# Mutating an antibody Fv against archaeal eL18

The target is the large ribosomal subunit protein eL18 from Archaea.

Target sequence: MQHRAPTNPELADTIGFLKRKGRQTQTPLWTAVADYLGKSRRSRVVLNLGQVSRHASEGDTVVVPGKVLSSGDPAPKLTIAAFKFSPRALLKVEKAGGRCIPISRLVEENPSGTKVKLLR

Starting Fv, with the heavy chain (HC) and light chain (LC) each numbered sequentially: VH: QVQLVQSGAEVKKPGSSVKVSCKASGYNFNFYTISWVRQAPGQGLEWMGRIWIIFEVTNYAQKFQGRVTITADKSTSTAYMELSSLRSEDTAVYYCARISFFVDFRYGMGYWGQGTTVTVSS VL: QSVLTQPPSASGTPGQRVTISCSGSSSNIGSQSVNWYQQLPGTAPKLLIYDRNKRPRGVPDRFSGSKSGTSASLAISGLQSEDEADYYCAALDDSLEAWVFGGGIKLTVL

Co-folded model of the target and the binder:
């Protein structure tokens, strides 16, 4: 169930942005990401880098509709979009030549979601 | 036009703290990393740390771990650096700097504040 | 001591080519991009070269960068009096998890 007590304003803004962009560009991916972000806190996506890397190859772009934690090693040169990252995860992705970006930026860079992997 | 405007010069006594502000304008403040770099008189550049503002994550150089705190206020587009337990060797110009490109810290700092002189003397 | 090593000074005459060196290790220059900063007296540093050899908009093409192994170089061709400044190399360091700078090199134009 998606109903929550007081929300993080940045999360709410991100969800609204994704829903608008999903409709404007007819891109179901952004709507799906918004739906995952809108779930209750217990149901929100949390993946570690090892889990991300099992489903990603060097140079891939992935979206995690939640938080990325630092366990395991990232594939090289990943672009990972997420709502939050642990400090160690940011550093590990940086060391591997990749980048960590907010989800709204991924939408701006790639509105159609071409070759973006949704990981949950 | 990207601008970083820092707070004015400070004179401090040893053992005290200083908090320098860095007001950003002309871009989306939340999407860029801000670093703090200092330069003692006649000396080179020394990186102190950075903040990923959107993710609220900091990374400090080992030398400053425990004495430096870098924060940001998203509502005012202002970053802060606080250095505690000041010593005379902390006398320096302190710069804030924004990464050149949103998505890649490896490409260095393309935008700099004007610098804030902090003098620590008894 | 700075993590990256630069000679303390260099000089040249107007119109000449000057090469400024920077030495590091496998944990920084050897594995990471190299950036160069110019600092004119009394001013904040200015990004001159990023990602080894790329120039931001507004930086003249007489400034060029290169990298080989654990060393980097900044070359300035057609040296001009306004090029008199301090020059710093910089890179991320994987072991320190920090940005590291060279000690700076004071370039004098004679």
């Amino acid at each position: 169930m998606q109903h929550r007590a007081p929300t993080n304003p940045e999360l709410a803004d991100t969800i609204g942005f994704l829903k608008r962009k999903g409709r404007q560009t007819q891109t179901p991916l952004w709507t799906a990401v918004a739906d995952y972000l809108g779930k209750s806190r217990r149901s929100r996506v949390v993946l570690n880098l090892g889990q991300v890397s099992r489903h990603a190859s060097e140079g891939d772009t992935v979206v995690v509709p939640g938080k990325v934690l630092s366990s395991g090693d990232p594939a090289p040169k990943l672009t990972i979009a997420a709502f939050k990252f642990s400090p160690r995860a940011l550093l590990k992705v940086e060391k591997a030549g990749g980048r960590c970006i907010p989800i709204s930026r991924l939408v701006e860079e790639n509105p159609s979601g071409t070759k973006v992997k949704l990981l949950r | 036009q990207v601008q970083l405007v820092q707070s004015g010069a400070e004179v401090k006594k040893p053992g005290s703290s200083v908090k320098v502000s860095c007001k950003a304008s002309g871009y989306n403040f939340n999407f860029y990393t801000i670093s703090w770099v200092r330069q003692a008189p006649g000396q080179g550049l020394e990186w102190m740390g950075r903040i990923w503002i959107i993710f609220e994550v900091t990374n400090y150089a080992q030398k400053f771990q425990g004495r430096v705190t870098i924060t940001a206020d998203k509502s005012t587009s202002t970053a802060y650096m606080e250095l505690s337990s000041l010593r005379s060797e902390d006398t320096a110009v302190y710069y804030c700097a924004r990464i050149s490109f949103f998505v890649d810290f490896r490409y260095g700092m393309g935008y700099w504040g004007q610098g804030t002189t902090v003098t620590v003397s008894s | 001591q700075s993590v990256l090593t630069q000679p303390p000074s260099a000089s040249g005459t107007p119109g000449q080519r000057v090469t400024i060196s920077c030495s590091g290790s496998s944990s920084n220059i050897g594995s990471q991009s190299v950036n160069w900063y110019q600092q004119l007296p009394g001013t904040a540093p200015k990004l001159l070269i990023y990602d080894r050899n790329k120039r931001p908009r507004g930086v003249p093409d007489r400034f060029s960068g290169s990298k080989s192994g654990t060393s980097a170089s900044l070359a300035i061709s057609g040296l001009q009096s306004e090029d008199e400044a301090d020059y710093y190399c910089a890179a991320l360091d994987d072991s320190l998890e920090a940005w590291v700078f060279g000690g700076g090199i004071k370039l004098t134009v004679l």

All structures and effects on binding described here are computational predictions, not measurements.

## 1. HC R50Y

HC R50Y is predicted to destabilize the complex severely, so the starting Fv remains the working design. HC R50, in CDR-H2, forms a salt bridge with target E94. With tyrosine there, the antibody cannot be placed reliably on the target. Tyrosine can donate a hydrogen bond but has no positive charge, which is probably what the glutamate needs.

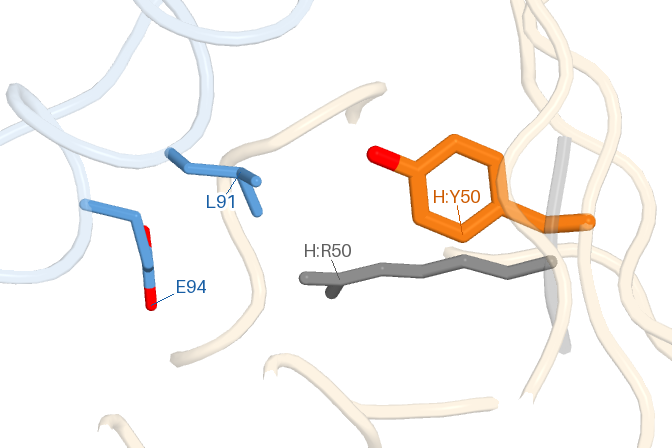
HC R50Y beside target L91 and E94, with the old side chain in gray, the new one in orange and target residues in blue. These views use one predicted model apiece and draw its polar contacts as dashes; a bond that most other predictions lack is treated as absent in the text.

## 2. HC F102W

In CDR-H3, HC F102W is computed to be favorable and is carried forward. The phenylalanine rests against target I101 and R105. Tryptophan keeps the R105 contact and gives up I101 for target E109, which it both packs against and hydrogen-bonds to. Its larger ring carries an NH donor that phenylalanine lacks, a plausible source of the gain.

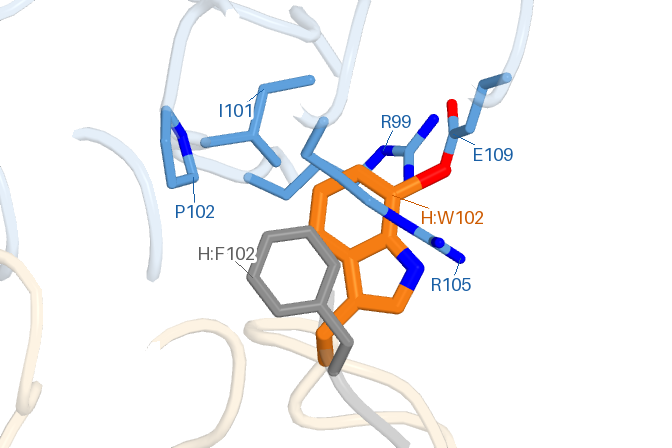
HC F102W with target R99, I101, P102, R105 and E109.

## 3. HC F55P

HC F55P is predicted to diminish binding sharply and is dropped. HC F55, in CDR-H2, lies against a hydrophobic patch formed by target F85, L90, I101 and P102. The proline mutant has no dependable modelled arrangement. Proline is likely too small to cover the patch, and its constrained backbone may also distort the loop.

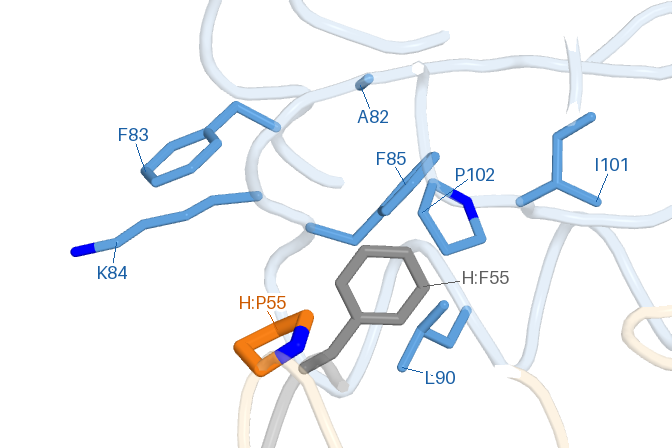
HC F55P, overlaid on the working design's pose, among target residues including F85, L90, I101 and P102.

## 4. HC W52H

Another CDR-H2 mutation, HC W52H, is computed to be strongly unfavorable, and tryptophan stays. HC W52 packs against target L90, whereas the mutant's position is too uncertain to assign contacts. Histidine is aromatic but smaller and more polar, so it is presumably a poor partner for leucine.

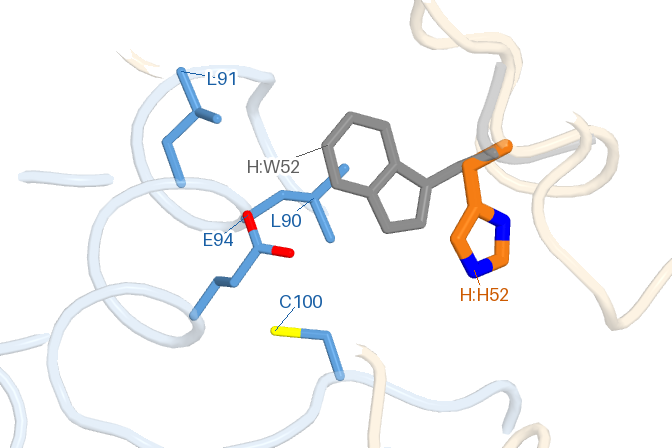
HC W52H, superimposed on the working design's pose, near target L90, L91, E94 and C100.

## 5. HC F31L

Predicted binding is essentially unchanged by HC F31L in CDR-H1, and the working design keeps phenylalanine. The ring touches target P102, R105 and E108, while leucine retains only R105. Elsewhere, HC V103 gains contact with target R99, HC F105 leaves target G97, and LC Q32 loses its hydrogen bond to the backbone of target K95. Either these shifts offset one another or the lost contacts contribute little.

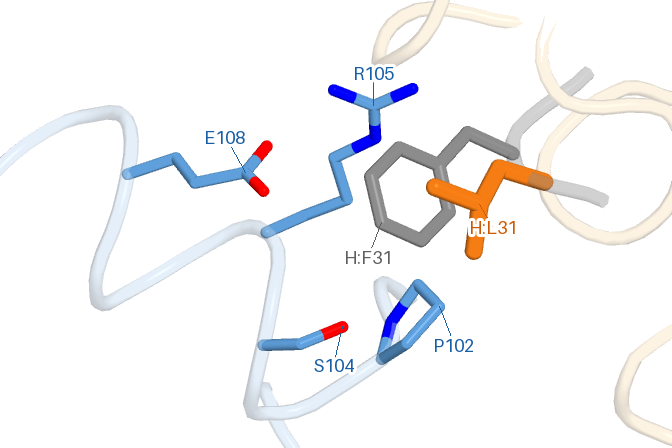
HC F31L alongside target P102, S104, R105 and E108.

## 6. HC W52N

HC W52N is predicted to destabilize the complex greatly and is not kept. It removes the ring that covers target L90, and no trustworthy binding mode emerges. Asparagine, like histidine, is smaller and more polar than tryptophan. Together, the two mutants suggest that this position needs a broad nonpolar surface.

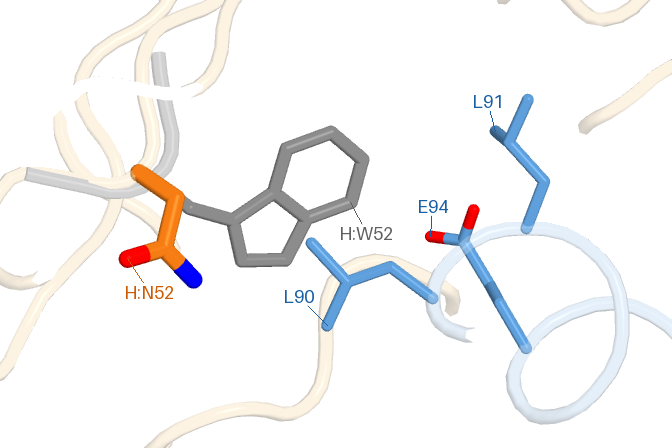
HC W52N, placed on the working design's pose, with target L90, L91 and E94.

## 7. HC F55Y

Adding a hydroxyl through HC F55Y is computed to be unfavorable, so phenylalanine remains. Tyrosine still packs against target F85 and L90, but trades packing with I101 and P102 for F83 and K84. It also hydrogen-bonds to the backbone of target A82 and I101. New hydrogen bonds do not guarantee a gain: here they may fail to repay the altered packing and the cost of stripping water from the hydroxyl.

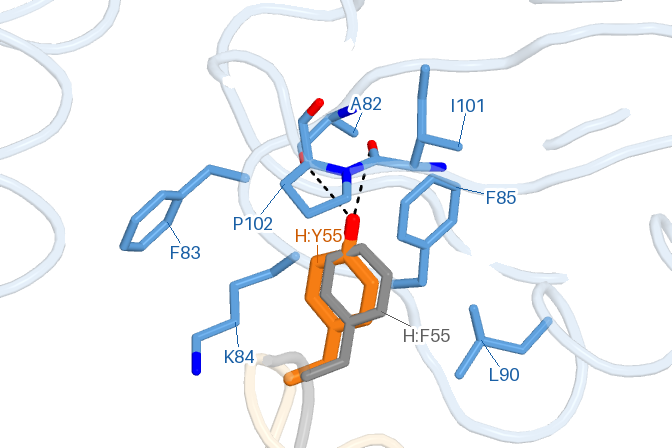
HC F55Y among target A82, F83, K84, F85, L90, I101 and P102.

## 8. HC R50H

The HC R50H mutation is predicted to diminish binding drastically, leaving the working design as it is. Arginine's salt bridge to target E94 is removed, and the modelled complex becomes unreliable. Histidine is shorter and mostly uncharged at neutral pH. As with tyrosine, the likely problem is the loss of a positive charge that reaches the glutamate.

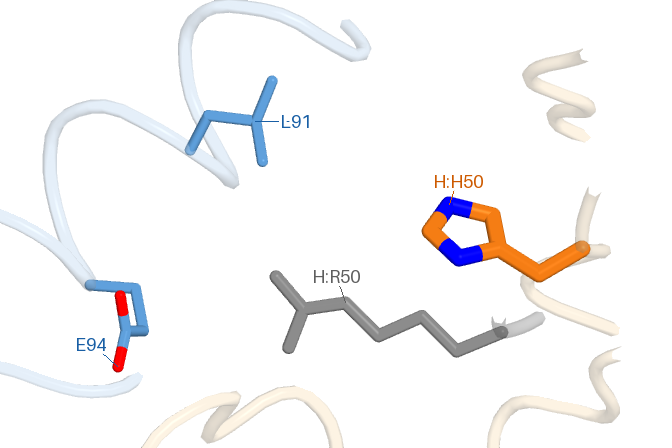
HC R50H next to target L91 and E94.

## 9. HC V57S

HC V57S, in CDR-H2, is computed to be highly unfavorable and is set aside. Valine sits against target P87 and L90, but the serine mutant yields no well-defined placement. Serine lacks valine's methyl groups and presents a hydroxyl instead, which probably suits these nonpolar neighbors poorly.

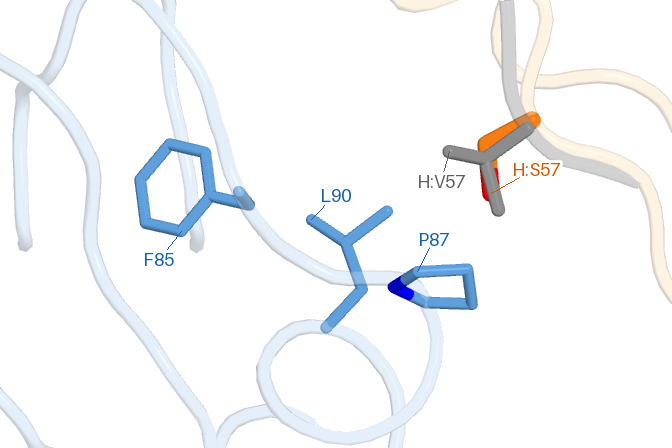
HC V57S, overlaid on the working design's pose, beside target F85, P87 and L90.

## 10. HC F101D

HC F101D, in CDR-H3, is predicted to boost binding substantially and joins HC F102W in the working design. The phenylalanine has no consistent contact with the target, whereas the aspartate residue makes a backbone hydrogen bond to target R105.

CDR-H1 engages the same arginine. HC Y32 now packs against it, and HC F31 adds a backbone hydrogen bond to it while exchanging contact with target P102 for S104. The gain may come from both loops fitting more closely around R105. A nearby negative charge could also help, although no salt bridge is seen.

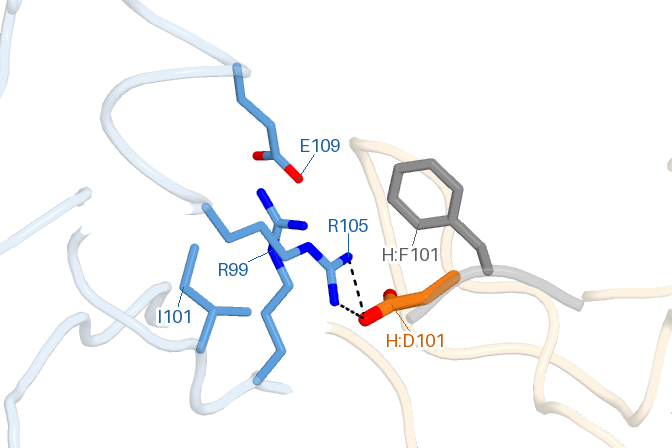
HC F101D with target R99, I101, R105 and E109.

## 11. HC V57R

HC V57R is predicted to destabilize the complex heavily, so valine is retained. In place of valine's packing against target P87 and L90, there is no credible docked structure to inspect. Arginine is probably too long and too polar for this spot. Taken with serine, it points to a preference for a compact hydrophobic residue.

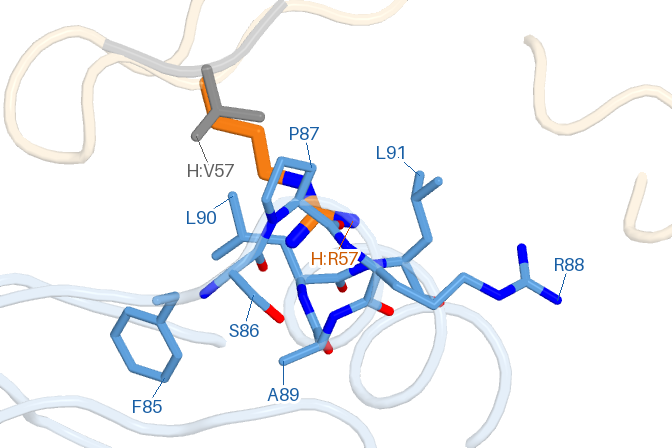
HC V57R, superimposed on the working design's pose, along target residues F85 through L91.

## 12. HC F105I

In CDR-H3, HC F105I is computed to be roughly neutral and is not adopted. The phenylalanine only grazes target K77 and G97, and isoleucine makes no lasting contact. HC R106 picks up target G97, while HC I54 loses target E10. A ring so loosely engaged appears to be replaceable.

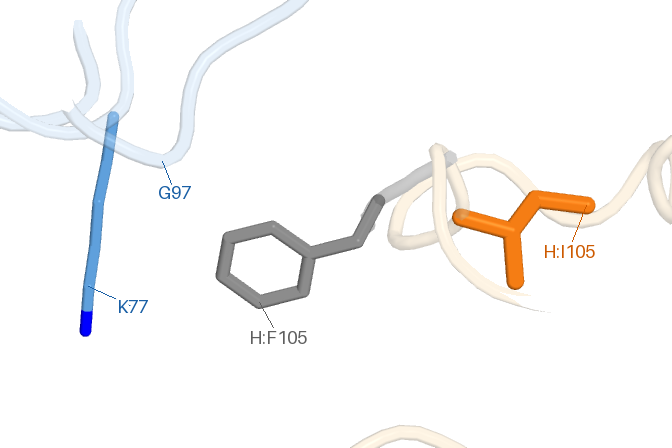
HC F105I near target K77 and G97.

## 13. HC W102S

HC W102S is predicted to stabilize the complex, and this mutant becomes the working design. With HC D101 present, the tryptophan that once engaged target R105 and E109 merely brushes target R99. Serine has no persistent target contact, and HC I54 loses its packing with target E10, so the contacts do not explain the gain. Perhaps a bulky ring helps only while it has partners, and a small polar residue otherwise suits the loop better.

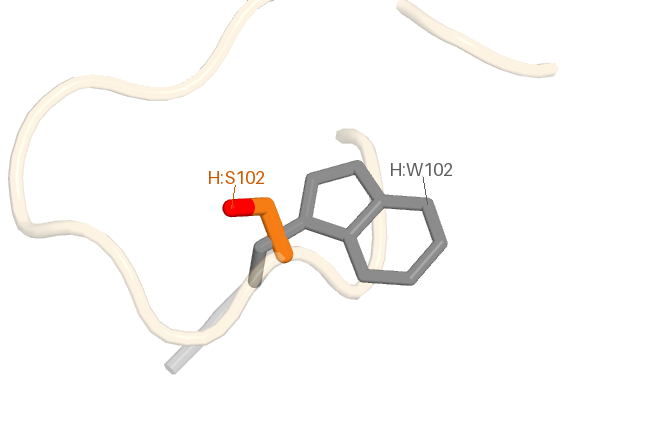
HC W102S, with no target residue close enough to be drawn.

## 14. HC Y32H

HC Y32H, in CDR-H1, is predicted to leave binding about the same, and tyrosine is kept. Tyrosine lies against target R105, which histidine only just reaches. Close packing by this side chain therefore seems to add little on its own.

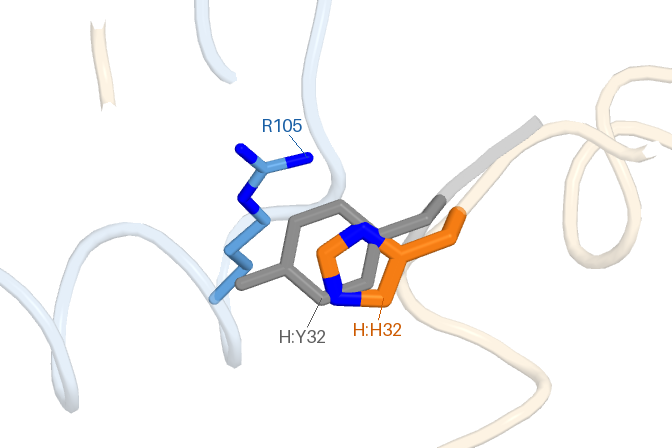
HC Y32H beside target R105.

## The resulting design

The best design overall carries HC F101D + F102S relative to the starting Fv, a combination predicted to boost binding greatly.

Final sequence: VH: QVQLVQSGAEVKKPGSSVKVSCKASGYNFNFYTISWVRQAPGQGLEWMGRIWIIFEVTNYAQKFQGRVTITADKSTSTAYMELSSLRSEDTAVYYCARISDSVDFRYGMGYWGQGTTVTVSS VL: QSVLTQPPSASGTPGQRVTISCSGSSSNIGSQSVNWYQQLPGTAPKLLIYDRNKRPRGVPDRFSGSKSGTSASLAISGLQSEDEADYYCAALDDSLEAWVFGGGIKLTVL

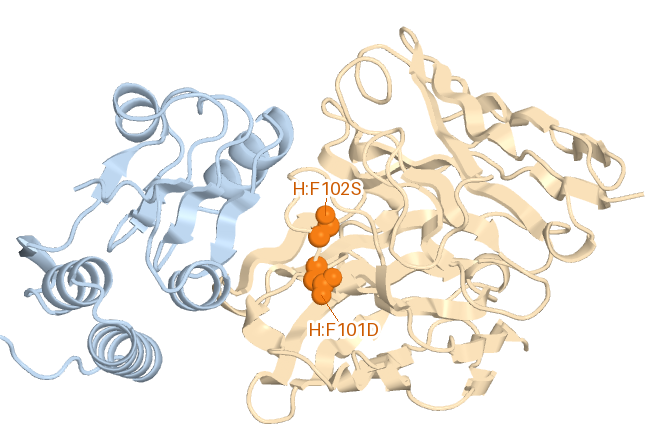
The whole final complex, with the target in pale blue, the antibody in pale orange and the side chains of HC F101D + F102S as orange spheres.

## What eL18 wants from a binder

The predictions favor an interface anchored by CDR-H2. HC 50 calls for a long, positive arginine to pair with target E94. The target's hydrophobic patch is best matched by tryptophan at HC 52 against L90, phenylalanine at HC 55 against F85, L90, I101 and P102, and a compact valine at HC 57 against P87 and L90.

They also favor engaging target R105, with aspartate at HC 101 and a supporting backbone hydrogen bond from HC F31. The preference at HC 102 appears to depend on its neighbor: tryptophan improves on phenylalanine beside HC F101, but serine improves on tryptophan beside HC D101. HC 31, 32 and 105 are more forgiving, accepting leucine, histidine and isoleucine, respectively.

The changes to avoid, by these predictions, are removing the charge at HC 50, putting a smaller polar residue at HC 52, introducing proline or even a ring hydroxyl at HC 55, and making HC 57 polar or charged.